Side-chain substitutions in a minibinder against cingulin

The target is a Streptococcus sequence annotated as cingulin, and the binder has 63 residues in three helices. Every structure and binding change here is computed by a predictive model, not measured.

Target sequence: MEKLDDLQRALRKKQLELEQLEDDYYNHSNSISEQFCELDSRRSELEALLQETYEATNYSLRQDDVINEESFHLMNQIIESFQIELDTEYDNERRNLLDLEEERKQTYVKERYAIEQTLEEIQKEKRQL

Starting design: MIEEIAENFAKFFKKLSSDGSVFSNLPKRLEKIIERFKNDPVEPPEALLLLQFLIDLMKEEKK

Backbone model:
């Protein structure tokens, strides 16, 4: 009948929408995971350079015939301040990624539920034929 | 000696510039830190030279 054909078409359409939603969520989840990895990698690279600078500063100052504790103290303060700001910016960006991940999850759950409700309604109508 | 320290900071700022999209606020925050140290009370003369070098390095790497 024309009505059964319409219901079957609607069912297939919603099943495809669900498949697309799952694919989109999977791809977005992978993208967020890659951003976490990139964030951690970039932090590690900058921390390593700060540590190298700290070690080079200490070595260079000890090679000086005149020991200058004030220059040593100043450079350590600068490196420590840079590390603190790196940590602060890392925490901010990590929090942004966590918020994005939660927002995507909540949107996905809401949209999946709506599609599943529609699929259930279509199945009910088919059974009544 | 000072040359080695300068090279290490240059490496850091070069890496920081390449990371601009990930830590986009970090260059400005570090610049403010350097300016704060320059404006604080009494520093030894050699420390002021190092601070000025870092300021010059930051300005060059922002391009």

Binder helix 1 lays Phe9, Phe12 and Leu16 on a largely nonpolar target surface that includes Leu46, Leu49, Leu50, Met75 and Phe82. From the following loop, binder Phe23 reaches target residues on two helical stretches. Helix 2 runs along the target from Glu89 to Leu74, and helix 3 meets target Asn68, Leu74, Met75 and Ile78.

Each mutant carries substitutions in the binder and is compared with the current lead, the best design so far, which is initially the starting design.

1. Leu26, in helix 2, packs against target Glu85, Leu86 and Glu89, while loop residue Glu43 grazes target Leu74. What is the binding outcome of Leu26Met + Glu43His? Prediction: no meaningful shift. Both new residues keep the old partners, although binder Val22 loses target Leu39 and binder Ile33 loses target Phe82. Methionine, flexible and nonpolar, seems an adequate stand-in for leucine. The lead is unchanged.

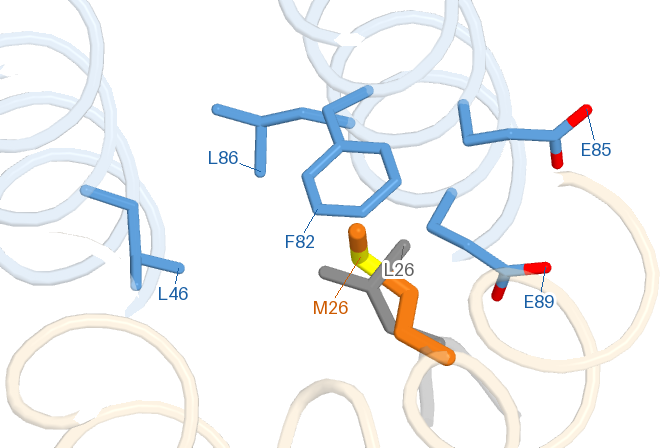
Leu26Met near target Glu85, Leu86 and Glu89, with the old side chain gray, the new one orange and target residues blue. Here and below, any dashes link polar atoms that lie close in one sampled model; the text follows the consensus of the predictions, so the two can differ.

2. Met1 touches target Ser60 and makes a backbone hydrogen bond with it. Lys15, in helix 1, lies against target Leu46 and Leu49. Would Met1Ser + Lys15Gly mature affinity? Prediction: no, it erodes affinity sharply. The model cannot place this mutant reliably, and it is dropped. Glycine removes the carbon chain covering two leucines and may loosen the helix, but either substitution could be responsible.

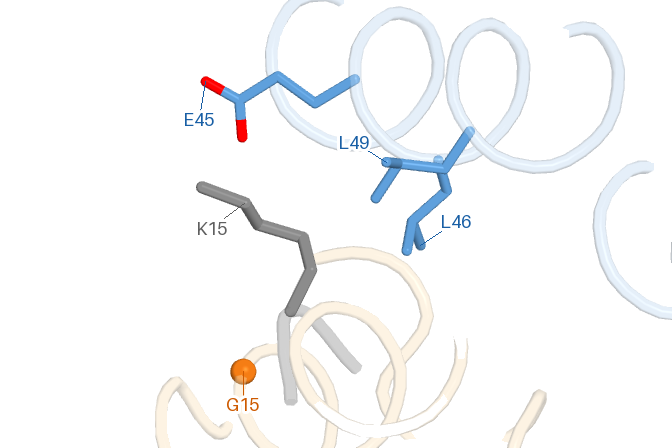
Lys15Gly laid onto the earlier design's pose, with target Glu45, Leu46 and Leu49.

3. Glu46, in helix 3, hydrogen-bonds to target Asn68. Is Glu46Asp an improvement on the current lead? Prediction: no, a large step backward. The binding arrangement becomes uncertain. Aspartate keeps the charge but is one carbon shorter and less suited to helices, so lost reach or a less stable helix could explain the result. Glu46 stays.

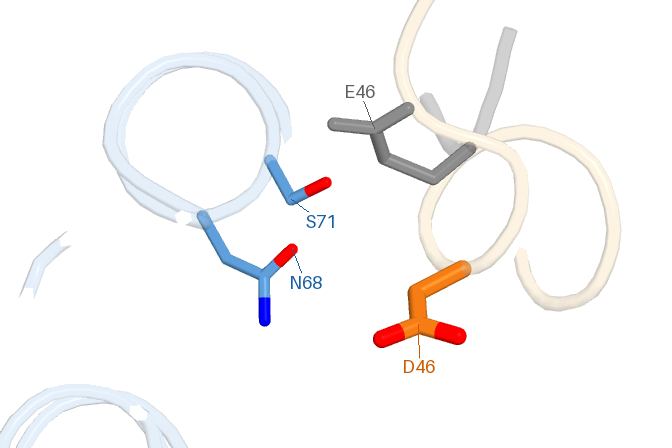
Glu46Asp with target Asn68 and Ser71.

4. Glu4, in helix 1, rests on target Ala56, and Ala47, in helix 3, only brushes target Ser71 and Leu74. Does Glu4Leu + Ala47Lys reduce affinity? Prediction: no, it leaves it about as it is. Leu4 finds no consistent partner, while Lys47 packs against target Glu70 and Leu74. A small loss and a small gain may cancel, or neither may matter much. Neither is kept.

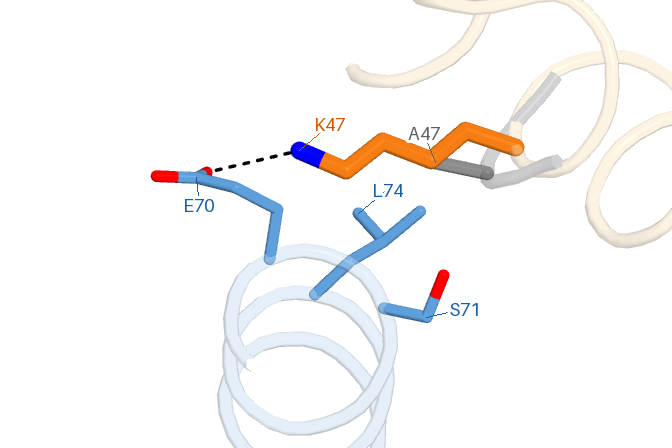
Ala47Lys with target Glu70, Ser71 and Leu74.

5. Leu30, in helix 2, sits against target Phe82 and Glu85. Would Leu30Asn be a stronger or a weaker candidate? Prediction: much weaker, it seems. No dependable complex emerges. Asparagine is close to leucine in size, but its polar amide probably pays a price for leaving water to sit beside an aromatic ring. Leu30 stays.

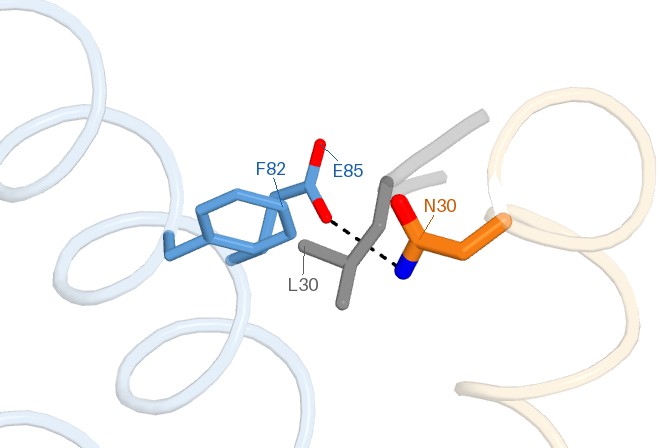
Leu30Asn with target Phe82 and Glu85.

6. Met1 contacts target Ser60, and Phe13, in helix 1, contacts target Phe82. Is binding preserved in Met1Tyr + Phe13Tyr? Prediction: no, it is reduced. The mutant's position on the target is unclear, and it is set aside. A hydroxyl at position 13 may fit poorly in nonpolar surroundings, though the bulky new first residue could also contribute.

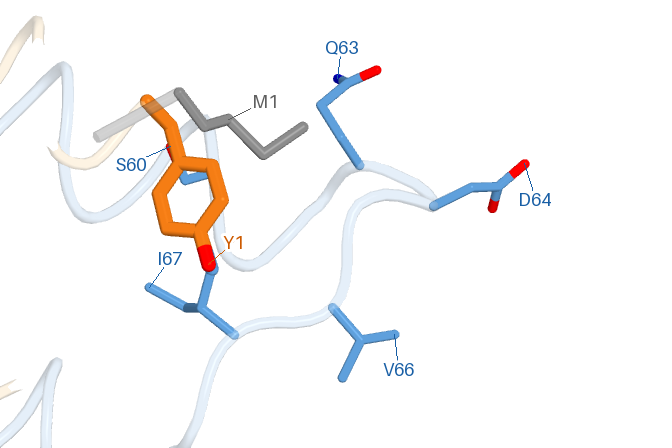
Met1Tyr with target Ser60, Gln63, Asp64, Val66 and Ile67.

7. Phe9, in helix 1, spans target Thr53, Met75 and Phe82, whereas Glu43 hardly reaches target Leu74. What does Phe9Ala + Glu43Phe do to binding? Prediction: a large reduction. The model settles on no trustworthy arrangement. A cavity left by the Phe9 ring is the likelier cause, although Phe43 is not tested alone. Both are discarded.

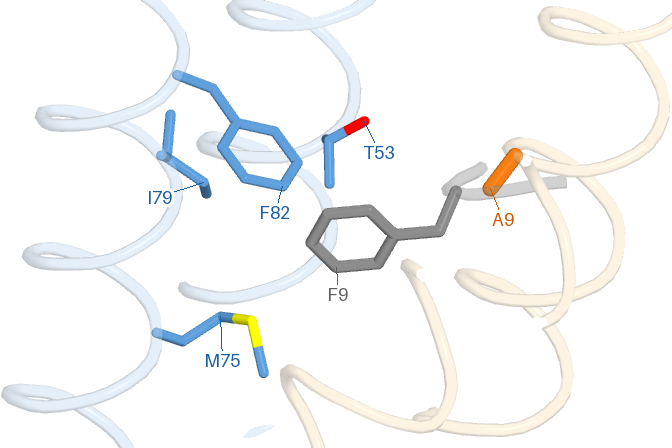
Phe9Ala laid onto the earlier design's pose, with target Thr53, Met75, Ile79 and Phe82.

8. Loop residue Val22 touches target Leu39 and Arg42, and Arg29, in helix 2, forms a salt bridge with target Glu85. Would Val22Ile + Arg29Lys count as affinity-maturing? Prediction: yes, it matures affinity. Ile22 now meets target Glu38, Lys29 pairs with target Glu89 instead, and binder Phe23 adds target Glu93. Keeping a nonpolar residue and a positive charge may let this region settle more favorably, though credit cannot be divided. This mutant becomes the lead.

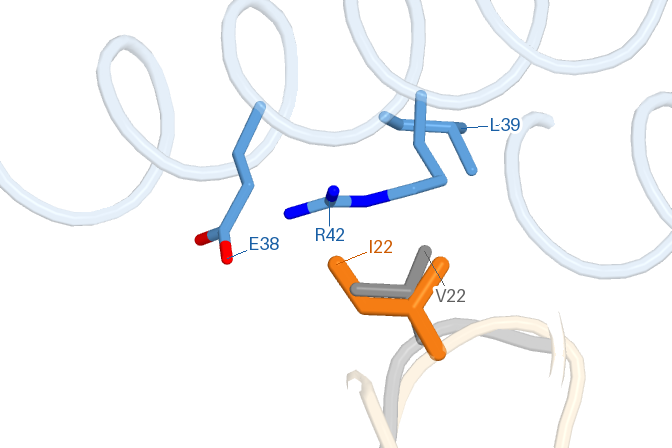
Val22Ile with target Glu38, Leu39 and Arg42.

9. Phe12, in helix 1, packs against target Leu46, Leu49, Leu50 and Phe82. Phe23 nestles among target Leu39, Arg42, Arg43, Leu46, Leu86, Glu89, Tyr90 and Glu93. Does Phe12Leu + Phe23Ile improve on the current lead? Prediction: no, it is a major step backward. The docking is too uncertain to read. Both replacements are nonpolar, which suggests that ring size or shape matters in at least one site. The phenylalanines stay.

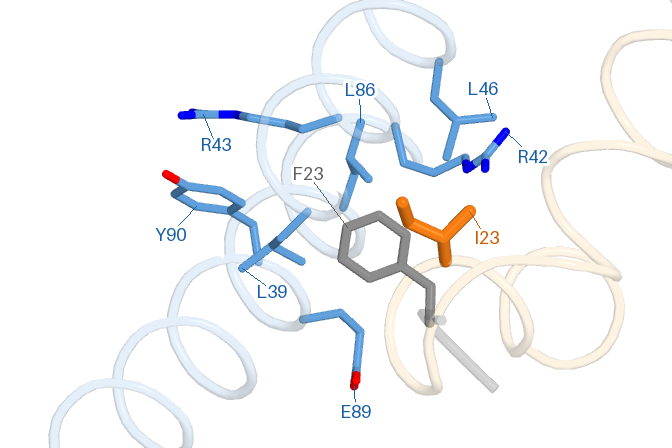
Phe23Ile laid onto the earlier design's pose, with target Leu39, Arg42, Arg43, Leu46, Leu86, Glu89 and Tyr90.

10. Met1 now only skims target Ser60, while Phe12 occupies its leucine-rich target patch. Does Met1Pro + Phe12Tyr reduce affinity? Prediction: yes, greatly. No clear binding mode appears. Tyrosine keeps the ring but may bury a hydroxyl with no hydrogen-bond partner. An effect of proline cannot be excluded, and neither substitution is kept.

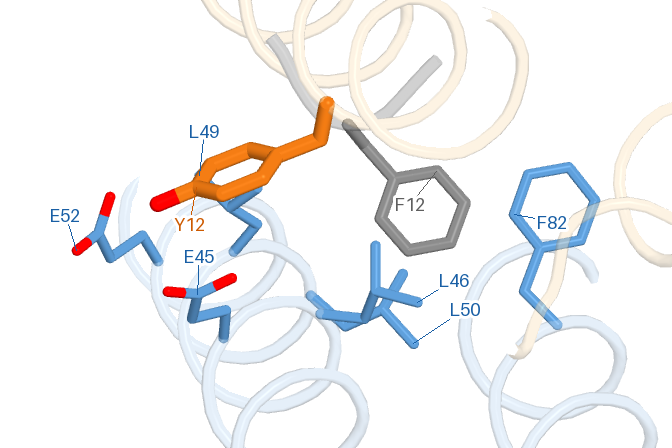
Phe12Tyr laid onto the earlier design's pose, with target Glu45, Leu46, Leu49, Leu50, Glu52 and Phe82.

11. Ile33, in helix 2, contacts target Ser81, Phe82 and Glu85, and Ala47 now rests on target Leu74. Would Ile33Val + Ala47Gln make a stronger or a weaker candidate? Prediction: stronger, it seems. Val33 retains all three partners. Gln47 keeps Leu74 and hydrogen-bonds to the backbone of target Glu70, while binder Pro44 loses touch with that residue. The new bond is a plausible source of the gain, though valine may contribute. Both carry forward.

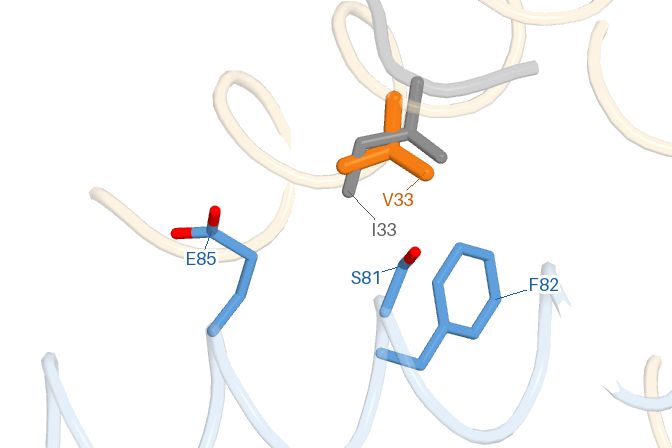
Ile33Val with target Ser81, Phe82 and Glu85.

12. Asn8, in helix 1, lies against target Thr53. Is binding preserved with Asn8Leu? Prediction: preserved and improved. Leu8 covers target Glu52 as well as Thr53. Elsewhere, binder Ser18 hydrogen-bonds to target Arg42, binder Ile22 reaches target Leu39, and binder Leu50 reaches target Ser71, while Met1 loses its backbone bond to target Ser60. Leucine probably packs better on the carbon portions of its partners and steadies the helix. It joins the lead.

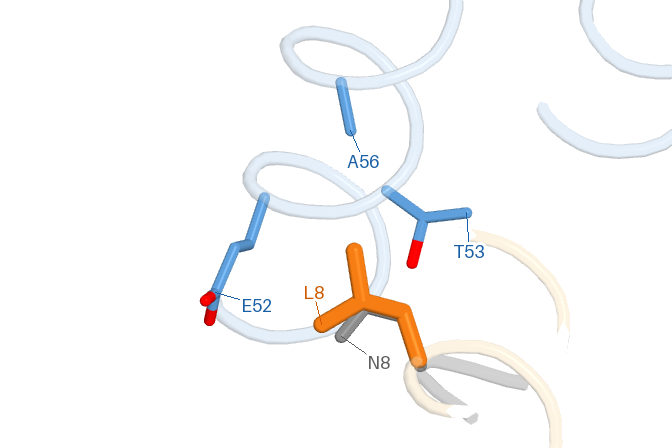
Asn8Leu with target Glu52, Thr53 and Ala56.

13. Ile22 touches target Glu38, Leu39 and Arg42, and Phe23 fills the adjacent target pocket. What is the binding outcome of Ile22Asp + Phe23Tyr? Prediction: a steep reduction. The model offers no reliable placement. Aspartate may be repelled by target Glu38 despite the nearby arginine, and tyrosine's hydroxyl may crowd the pocket. Either could suffice, and both are dropped.

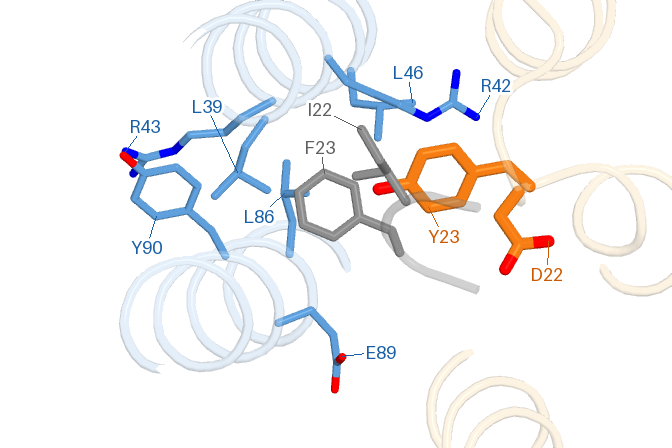
Ile22Asp + Phe23Tyr laid onto the earlier design's pose, with target Leu39, Arg42, Arg43, Leu46, Leu86, Glu89 and Tyr90.

14. Lys15 now forms a salt bridge with target Glu45, packs against target Leu46 and Leu49, and makes a backbone hydrogen bond with target Arg42. Loop residue Asp19 grazes that arginine. Would Lys15Glu + Asp19Trp mature affinity? Prediction: no, it erodes affinity severely. The complex is poorly defined. Reversing the charge probably turns attraction to Glu45 into repulsion, and tryptophan may be too bulky for the loop. The lead stands.

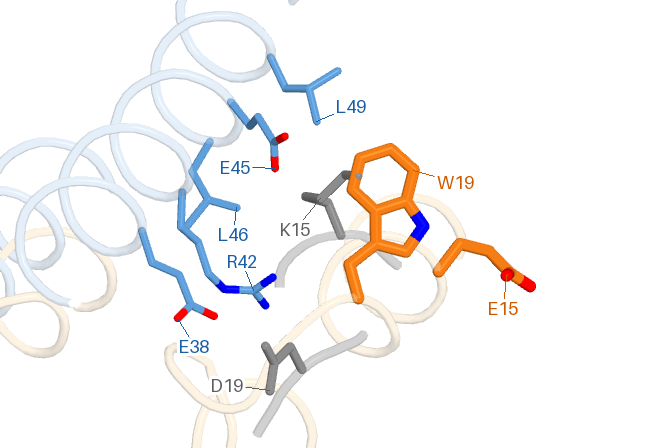
Lys15Glu + Asp19Trp laid onto the earlier design's pose, with target Glu38, Arg42, Glu45, Leu46 and Leu49.

15. Ile34, in helix 2, touches target Phe82, while loop residue Pro44 has no lasting target contact. Is Ile34Met + Pro44Ser an advance on the current lead? Prediction: yes, an improvement. Met34 reaches both Ile78 and Phe82 of the target, and Ser44 brushes target Glu70. Binder Phe9, Phe37 and Gln47 add packing with target Ile78, Ser81 and Glu70, respectively. The longer methionine may fill the nonpolar patch better, or serine may relax the loop. Both are kept.

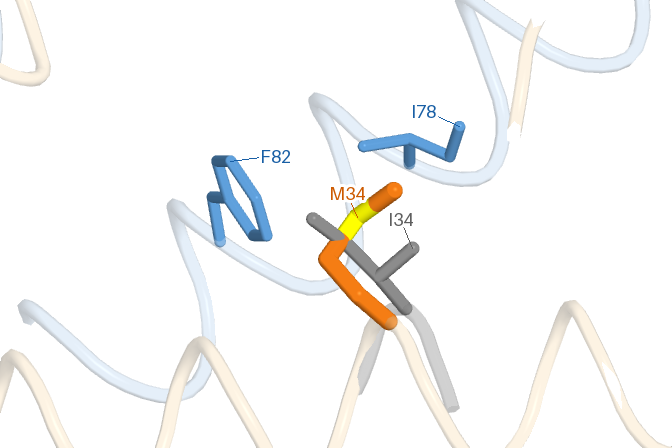
Ile34Met with target Ile78 and Phe82.

16. Leu30 still lies against target Phe82 and Glu85. Does Leu30Asn reduce affinity in this updated background? Prediction: yes, heavily. As in mutant 5, the binder cannot be placed with confidence. The repeat supports the inference that this position needs a nonpolar side chain, and Leu30 stays.

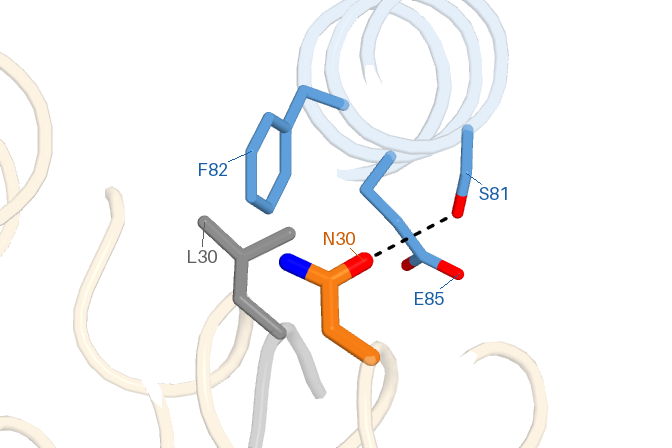
Leu30Asn with target Ser81, Phe82 and Glu85.

The best design overall is mutant 15, carrying Asn8Leu + Val22Ile + Arg29Lys + Ile33Val + Ile34Met + Pro44Ser + Ala47Gln. It is predicted to bind far better than the starting design, with a confidently modelled interface.

Final design: MIEEIAELFAKFFKKLSSDGSIFSNLPKKLEKVMERFKNDPVESPEQLLLLQFLIDLMKEEKK

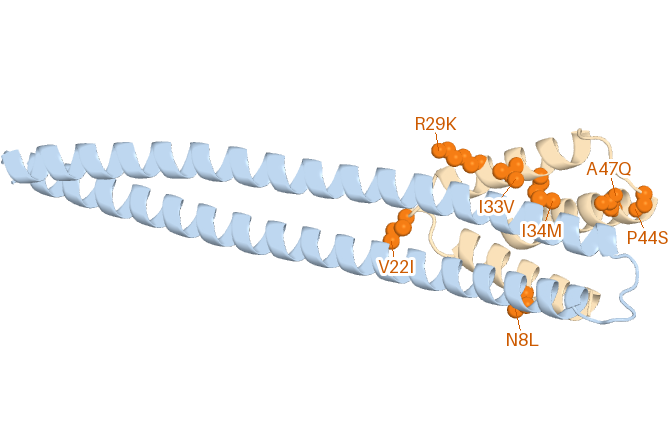
The whole final complex, with the target pale blue, the binder pale orange and side chains that differ from the start as orange spheres.

What does this target want from a binder? The predictions favor nonpolar cover around target Phe82, supplied by binder Phe9, Phe12, Phe13, Leu30, Val33 and Met34, with Phe23 in the pocket by target Leu39, Leu86 and Tyr90. Around this core, they favor leucine at binder position 8, a nonpolar residue at 22, and leucine or methionine at 26. The favored polar residues are Lys15 and Lys29 opposite target glutamates, Glu46 by target Asn68, and Gln47 by the backbone of target Glu70.

The predictions argue most directly against asparagine at binder position 30 and aspartate at 46, each tested alone. They also discourage shrinking the rings at 9, 12 and 23, adding hydroxyls at 12, 13 and 23, placing an acid at 22, and removing or reversing the charge at 15, although those warnings all rest on paired substitutions.